# Single replacements in a nanobody modeled against Cas2

The target was the CRISPR-associated endoribonuclease Cas2 from Gammaproteobacteria.

Target sequence, possibly one domain of the protein: MHWLVCFDISDDKRRRKVVKLLQQHGERVQFSVFELRLHGQQLSELKTQVAKVIKLPDRLHYIPLCGKDLGRRMADGQGTVLYFQDYRLVT

Starting nanobody, numbered sequentially rather than by an antibody scheme: QVQLVESGGGLVQAGDSLTLSCAASGRTSSITAMGWFRQHPGKEREFVASISRYSSYTYYADSVKGRFTISRDDVKNMVYLQMNSLKPEDTAVYYCAALVLESYGGSYSYQEYWGQGTQVTVSS

In silico complex, binder last:
Amino acid sequence: MHWLVCFDISDDKRRRKVVKLLQQHGERVQFSVFELRLHGQQLSELKTQVAKVIKLPDRLHYIPLCGKDLGRRMADGQGTVLYFQDYRLVT
Amino acid sequence: QVQLVESGGGLVQAGDSLTLSCAASGRTSSITAMGWFRQHPGKEREFVASISRYSSYTYYADSVKGRFTISRDDVKNMVYLQMNSLKPEDTAVYYCAALVLESYGGSYSYQEYWGQGTQVTVSS
């Protein structure tokens, strides 16, 4: 299953630790945004690993993307691209 | 959802000690960290201290290191801030905060919950 992960982590060391965890499962698509492919228990394991690193006032979001959503994002362009842009502007 | 209630604020003299308490209620099992922020008059909220639920890590702002100690009681769902050697510059409204990983329609987001604040006034 595909996931979008958006974060706002100002501390360099914590941010690098989170980026390293995310890179194991996917690609950076923006400075603070990753697209991940997670199978079985990988999401639960990743959430646990991130929770050990993240502290107040860090922000992070996991957003599910299904196969139809990924297709609509690339084929439609407007809706899915707007989600990326909206998240980037908010974070 | 999580509710946070602070207590223990008041008026003290410079050099005194004071303990703040924060009681958490509601879906407390989803809390990943708790902490304290403070707001001086006319200023933005600033970070004071944080304690992780999943580790023994505590984290302090430089301005309070060595004077303030954060601790927790997981049975009572309480977080404490022991403030020693108080200075007039510690005068502020102190807010308890919690970092919670929540589910929204299949998404997961870290959310901040805040208490109402408790006034600490340190006179010289």

All structures were computed, and every effect on binding described here is a prediction from those models, not a measurement.

## Positions across the three CDRs

The first mutant carried Y108I in the nanobody's CDR3. The starting design, which served as the parent, could not be placed reliably on Cas2, so no contacts could be assigned to Y108. The mutant was predicted to bind more weakly and was not kept. It also lacked a dependable pose, leaving no structural explanation for the cost of exchanging an aromatic ring for a smaller, branched side chain.

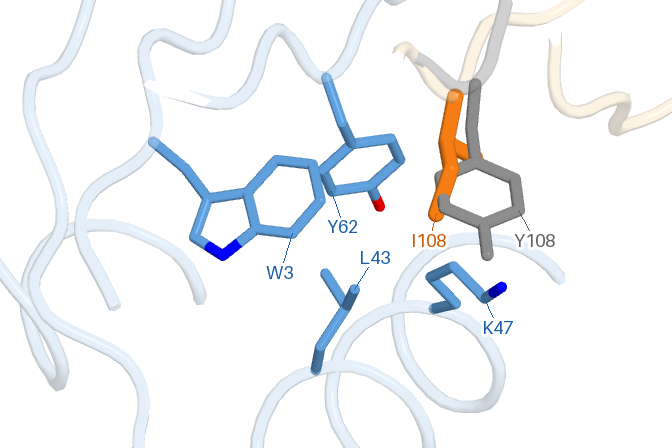
Y108I is shown with target W3, L43, K47 and Y62, with the old side chain in gray, the new one in orange and target residues in blue. Throughout, dashed lines are the polar contacts of just the one model drawn; a bond that most other predictions lack is treated as absent in the text.

G35N added a polar side chain to CDR1, at a glycine whose contacts were likewise unknown. Predicted binding was weaker, and the parent was retained. The placement of the mutant remained uncertain. An asparagine may have been hard to accommodate where there had been no side chain, but no contact supported that inference.

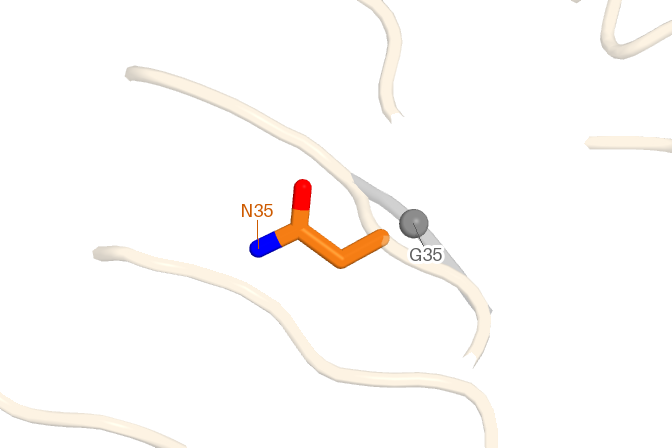
G35N is shown with the parent superimposed on the mutant's pose and no target residue near enough to draw.

In CDR2, T58A shortened a threonine that had no assignable partner on the target. This replacement was predicted to improve binding, and the mutant became the parent. The nanobody now adopted a pose in which contacts could be read, although A58 itself made no consistent contact with Cas2. The effect was probably indirect, perhaps through the conformation of CDR2.

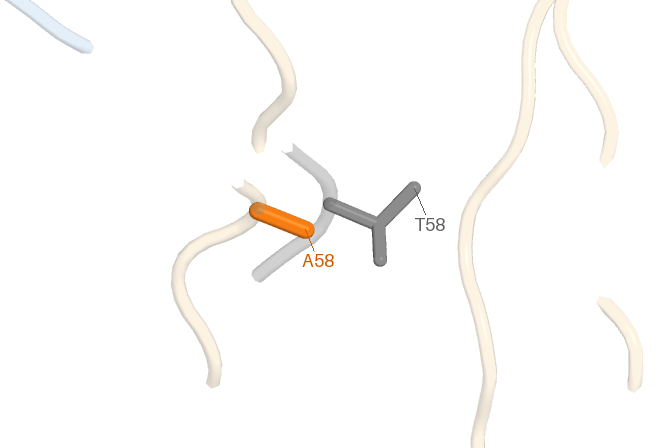
T58A is shown with no target residue within drawing distance.

## CDR2 and position 108 of CDR3

Y54K replaced a CDR2 tyrosine that rested against A51, in a helix of the target. The mutant scored below the T58A parent in predicted binding and was set aside. No reliable pose was obtained for it. A flexible, charged lysine probably covered the small nonpolar alanine less well than a flat ring did, and the neighboring target K52 may have made a positive charge unwelcome.

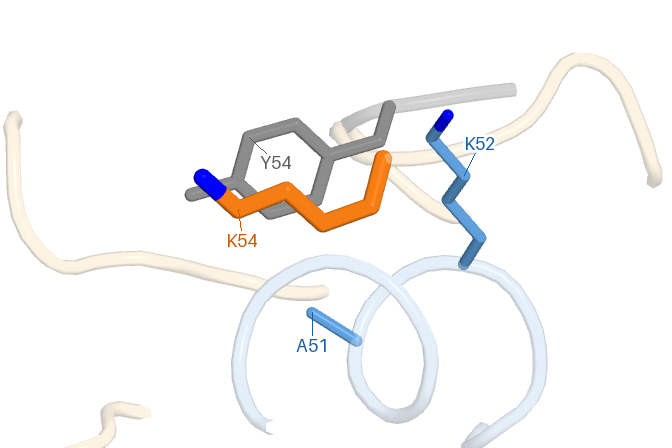
Y54K is shown near target A51 and K52, with the mutant overlaid on the parent's pose.

S50L placed a larger, nonpolar side chain at a CDR2 serine that only grazed target K55 and L56. Predicted binding was much weaker, so the serine stayed. The mutant could not be positioned with confidence. Although leucine might seem a good partner for target L56, its branched shape may have fitted poorly here, and it had no hydroxyl to offer the nearby target backbone.

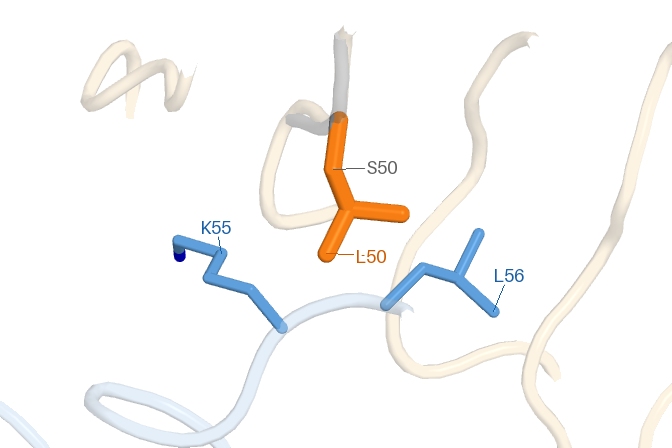
S50L is shown beside target K55 and L56, with the mutant overlaid on the parent's pose.

Y108P returned to CDR3. In the current parent, Y108 lay against target W3, K47 and Y62, and its backbone formed a hydrogen bond with the backbone of Y62, in a target strand. The replacement was predicted to be strongly deleterious and was discarded. The model no longer gave a trustworthy pose. Proline removes the aromatic ring, lacks an amide hydrogen and restricts the main chain, so it probably compromised both the packing and the pairing with that strand.

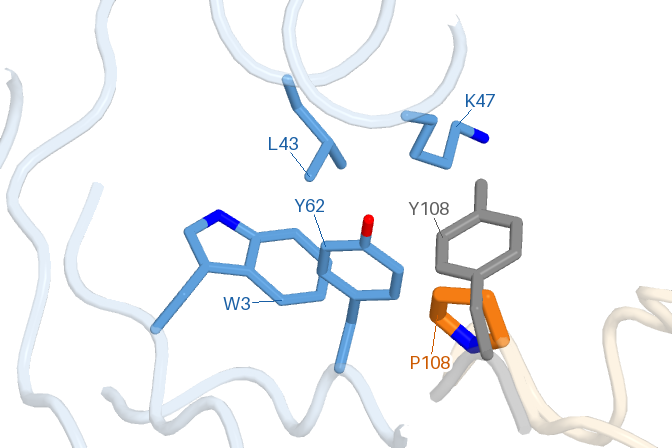
Y108P is shown with target W3, L43, K47 and Y62, with the mutant superimposed on the parent's pose.

Y108L exchanged the same tyrosine, with its contacts to target W3, K47 and Y62, for a residue with an ordinary backbone. This mutant was predicted to bind more weakly than the parent, which was kept. Its pose was again uncertain. Together with the isoleucine and proline results, this suggested that hydrophobicity alone was insufficient. A broad ring was probably better suited to the target's aromatic side chains and the aliphatic part of its lysine.

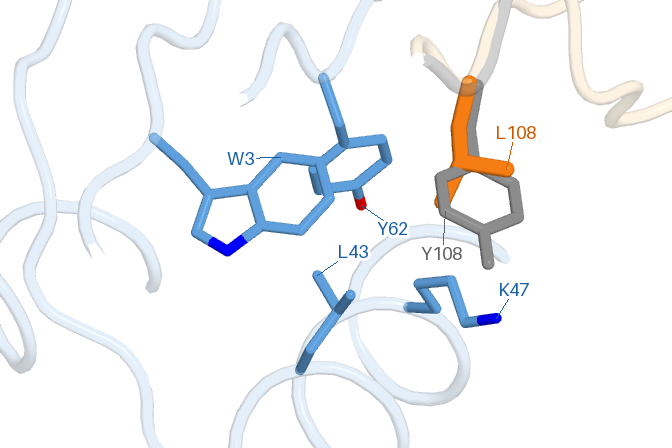
Y108L is shown with target W3, L43, K47 and Y62.

## The base of CDR3 and the start of CDR2

A97P altered an alanine at the base of CDR3 that touched L56, in a loop of the target. The replacement was predicted to be neutral and was not carried forward. P97 met the same leucine. Either compact, nonpolar residue apparently sufficed for this contact, and the local backbone seemed to tolerate proline.

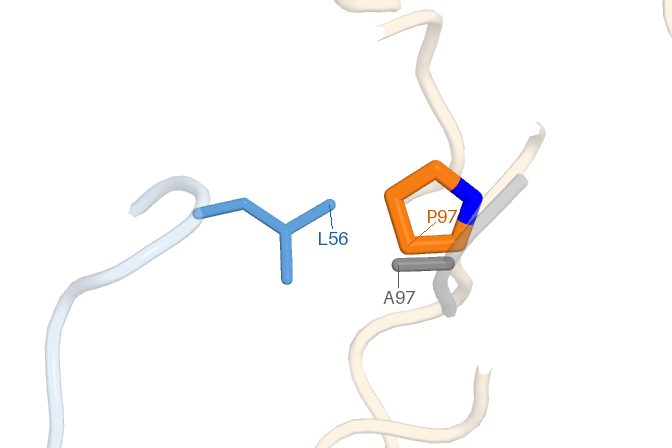
A97P is shown next to target L56.

S50Y introduced an aromatic residue at the CDR2 serine that lightly touched target K55 and L56. Predicted binding was about the same, and the T58A design remained the parent. Y50 lay against target K55 and formed a hydrogen bond with the backbone of target I54, while nanobody Y54 gained a contact with target T48. Unlike leucine, tyrosine retained a hydroxyl, which may have helped it find a workable arrangement in this parent. The added contacts possibly did no more than offset the cost of accommodating the ring.

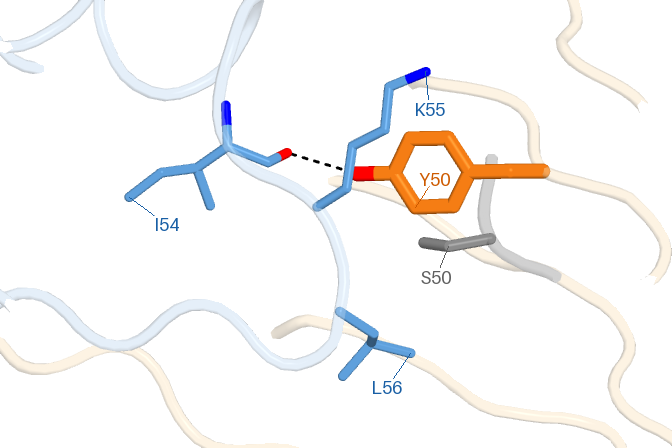
S50Y is shown with target I54, K55 and L56.

S52F enlarged another CDR2 serine, which made only glancing contact with target A51, K52 and K55. The replacement was predicted to impair binding severely and was dropped. No dependable pose emerged. The serine sat close to the end of the target helix and the loop that followed it, and a phenyl ring probably needed more room than was available. A light contact evidently did not guarantee an empty pocket.

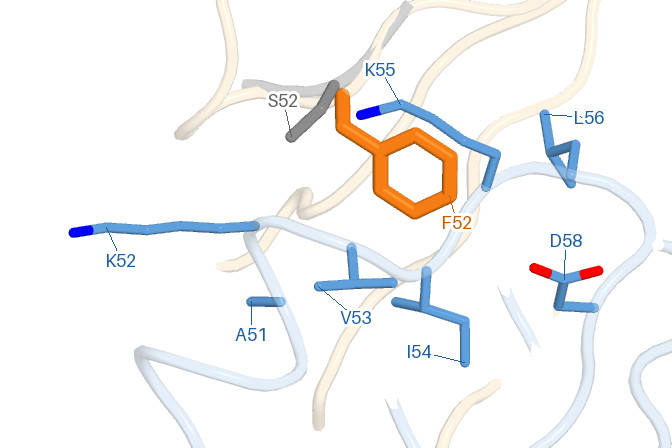
S52F is shown beside the target segment from A51 to L56 and D58, with the mutant overlaid on the parent's pose.

The adjacent replacement, I51F, changed a CDR2 residue with no persistent contact with Cas2. The mutant scored below the parent in predicted binding, and isoleucine was retained. Its placement was unreliable, and interface contacts did not explain the result. This position usually points into the nanobody's own fold, where a larger side chain could have disturbed the support for CDR2.

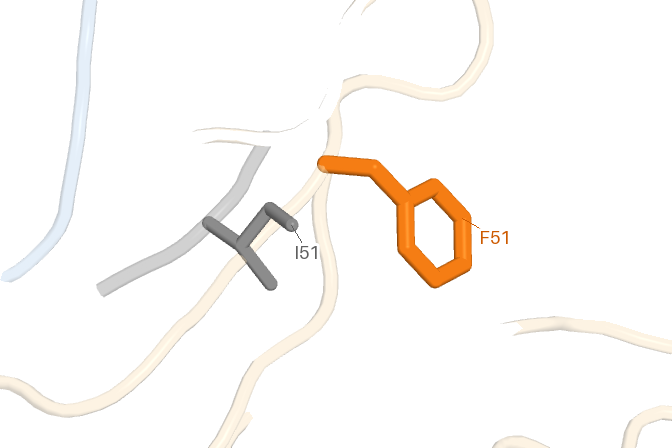
I51F is shown with no target residue close enough to include.

## CDR3 and CDR2 along the target loop

Y110L replaced a CDR3 tyrosine that lay against target I54 and L60 and shared a backbone hydrogen bond with L60. The mutant was predicted to bind far more weakly and was not pursued. It yielded no reliable pose. Leucine can form the same backbone bond in principle, so the side chain was the likelier cause. The longer, flatter tyrosine may have bridged the target's two nonpolar residues and thereby held CDR3 against the strand.

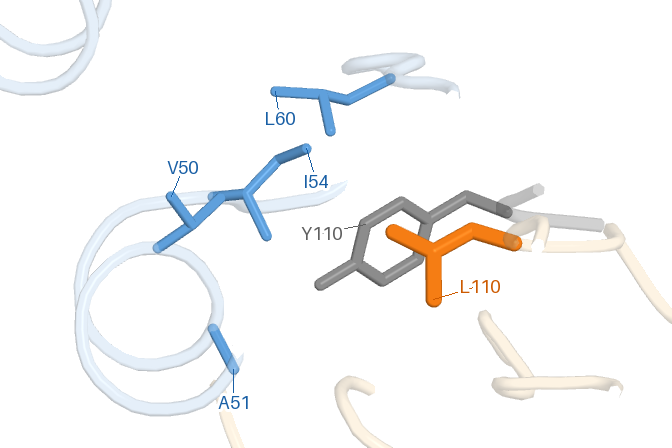
Y110L is shown with target V50, A51, I54 and L60, with the mutant superimposed on the parent's pose.

E112Y exchanged a CDR3 glutamate that contacted target L56 and R59 and formed a salt bridge with the arginine. Predicted binding was much stronger, and T58A/E112Y became the parent. Y112 lay against target L56 and P57 and made hydrogen bonds to the backbone of target P57 and D58. CDR2 contacts also shifted: the backbone of nanobody Y57 gained a hydrogen bond to target K55, and nanobody Y59 left K55 for target D11 and P57. Tyrosine probably suited this loop because its ring could cover the leucine and proline while its hydroxyl engaged the main chain. That combination apparently outweighed the lost salt bridge, a type of interaction that often contributes little when exposed to water.

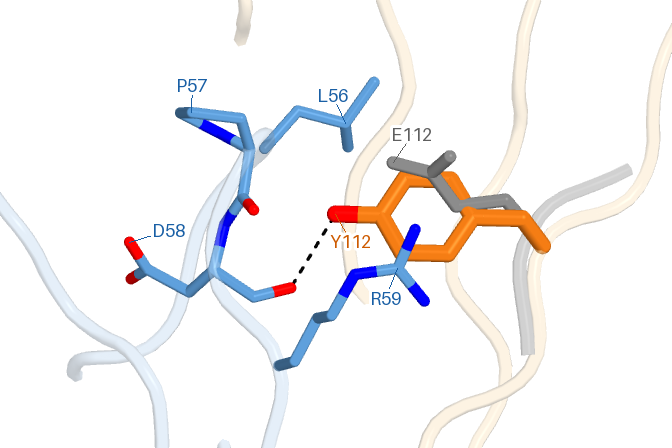
E112Y is shown with target L56, P57, D58 and R59.

Y54G removed the CDR2 ring that, in the new parent, covered target A51 and K52. This mutant scored far below the parent in predicted binding and was discarded. G54 made no steady contact with the target. Nanobody S52 switched from packing against target K55 to hydrogen bonding with it, whereas nanobody Y57 lost its backbone hydrogen bond to K55 and packed against it instead. As with Y54K, loss of the ring against the helix was the likely cause, and glycine may also have loosened the loop.

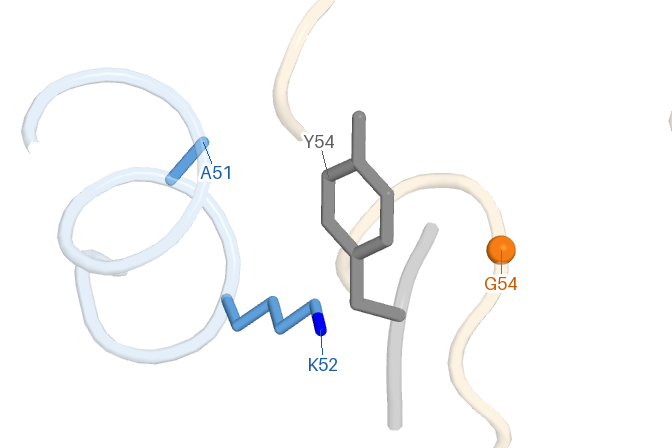
Y54G is shown near target A51 and K52.

L99E introduced a carboxylate at a CDR3 leucine that was nestled against target I54 and L56. A large loss of binding was predicted, so the parent was unchanged. The mutant could not be placed reliably. Glutamate would have had to shed water to occupy this nonpolar site, a penalty that probably came on top of losing the leucine's packing.

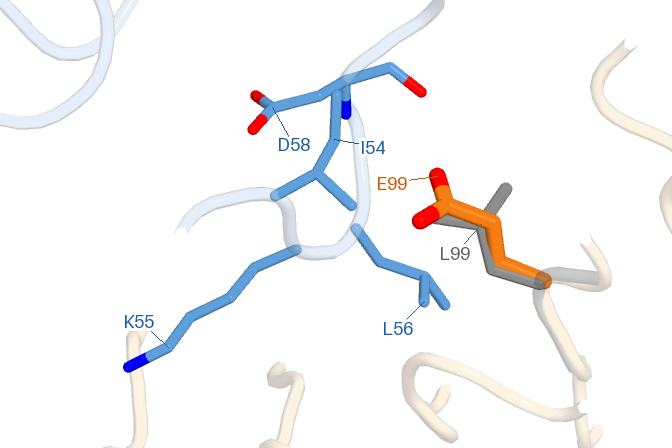
L99E is shown with target I54, K55, L56 and D58, with the mutant overlaid on the parent's pose.

E102V replaced a CDR3 glutamate that had no lasting contact with the target. The replacement was predicted to be strongly deleterious and was not kept. V102 did not engage Cas2 either. In CDR2, however, S52 lost its packing against target K55, and Y57 traded its backbone hydrogen bond to that lysine for a packing contact. Direct contacts at position 102 could not account for the outcome, which may have reflected a change in the shape or charge of CDR3.

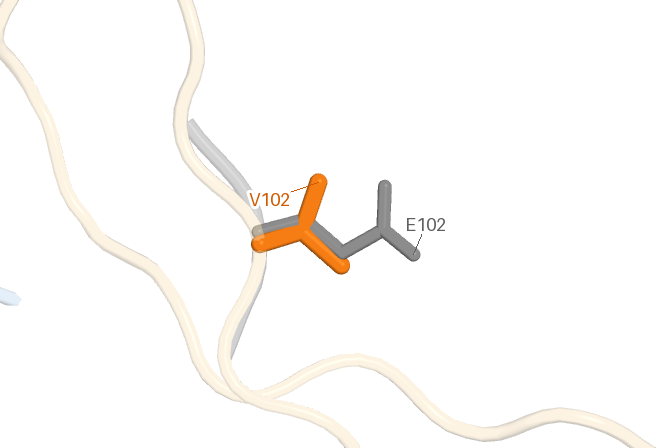
E102V is shown with the parent superimposed on the mutant's pose and no target residue near enough to draw.

S50Y was then made in the T58A/E112Y parent, where S50 touched target L56 and formed a hydrogen bond with its backbone. Here the replacement was predicted to impair binding greatly, and it was not adopted. The mutant had no dependable pose. The same replacement had been predicted to be neutral when the serine only brushed the target. After E112Y, the loop apparently sat more closely against S50, so tyrosine would have broken an established hydrogen bond and had less room for its ring.

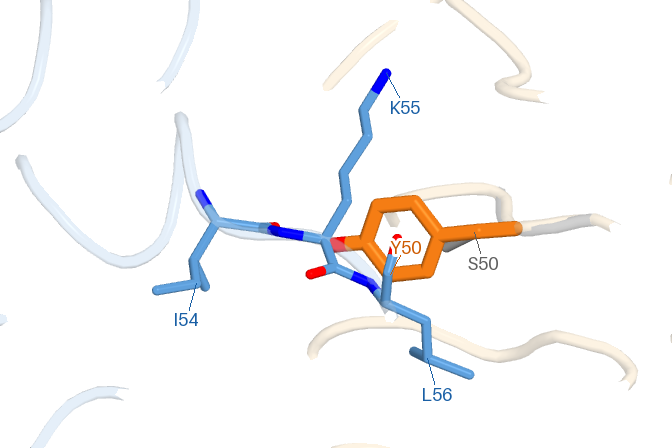
S50Y is shown with target I54, K55 and L56, with the mutant overlaid on the parent's pose.

## The complete interface

The best design overall was T58A/E112Y. It was predicted to bind far more tightly than the starting nanobody, and its interface was modeled with confidence.

Final sequence: QVQLVESGGGLVQAGDSLTLSCAASGRTSSITAMGWFRQHPGKEREFVASISRYSSYAYYADSVKGRFTISRDDVKNMVYLQMNSLKPEDTAVYYCAALVLESYGGSYSYQYYWGQGTQVTVSS

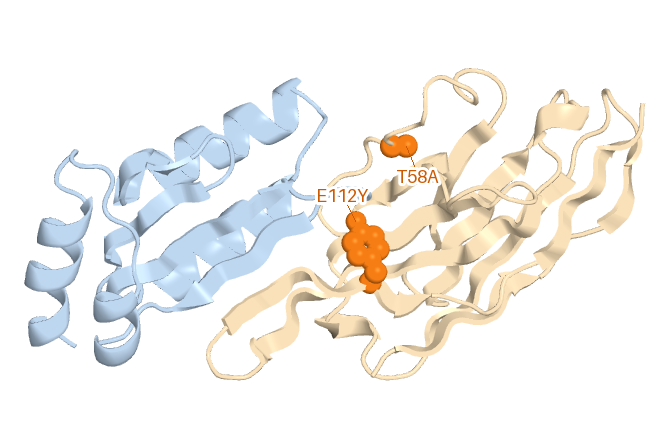
The whole final complex is shown with the target in pale blue, the nanobody in pale orange and the side chains that differ from the start as orange spheres.

The predictions favored a nanobody that surrounded the target loop from I54 to D58 with nonpolar side chains while making hydrogen bonds to its backbone. Nanobody L99 met target I54 and L56, and Y112 combined packing and hydrogen bonding around target P57. Framework F37 and F47 also covered target L56 and P57, although neither was varied. Along the adjoining target strand, the models favored tyrosines at nanobody positions 108 and 110, whose backbones paired with target Y62 and L60. Between them, the untested nanobody S109 formed a hydrogen bond with target H61.

In CDR2, the predictions favored the Y54 ring against target A51 and K52, small serines at positions 50 and 52, and alanine at position 58. They disfavored aliphatic substitutes for the tyrosines at 108 and 110, proline at 108, a charge at 99, and bulk at 52 or, once the serine was hydrogen bonded, at 50. They also favored leaving nanobody G35, I51 and E102 in place, even though none had an identified contact with the target.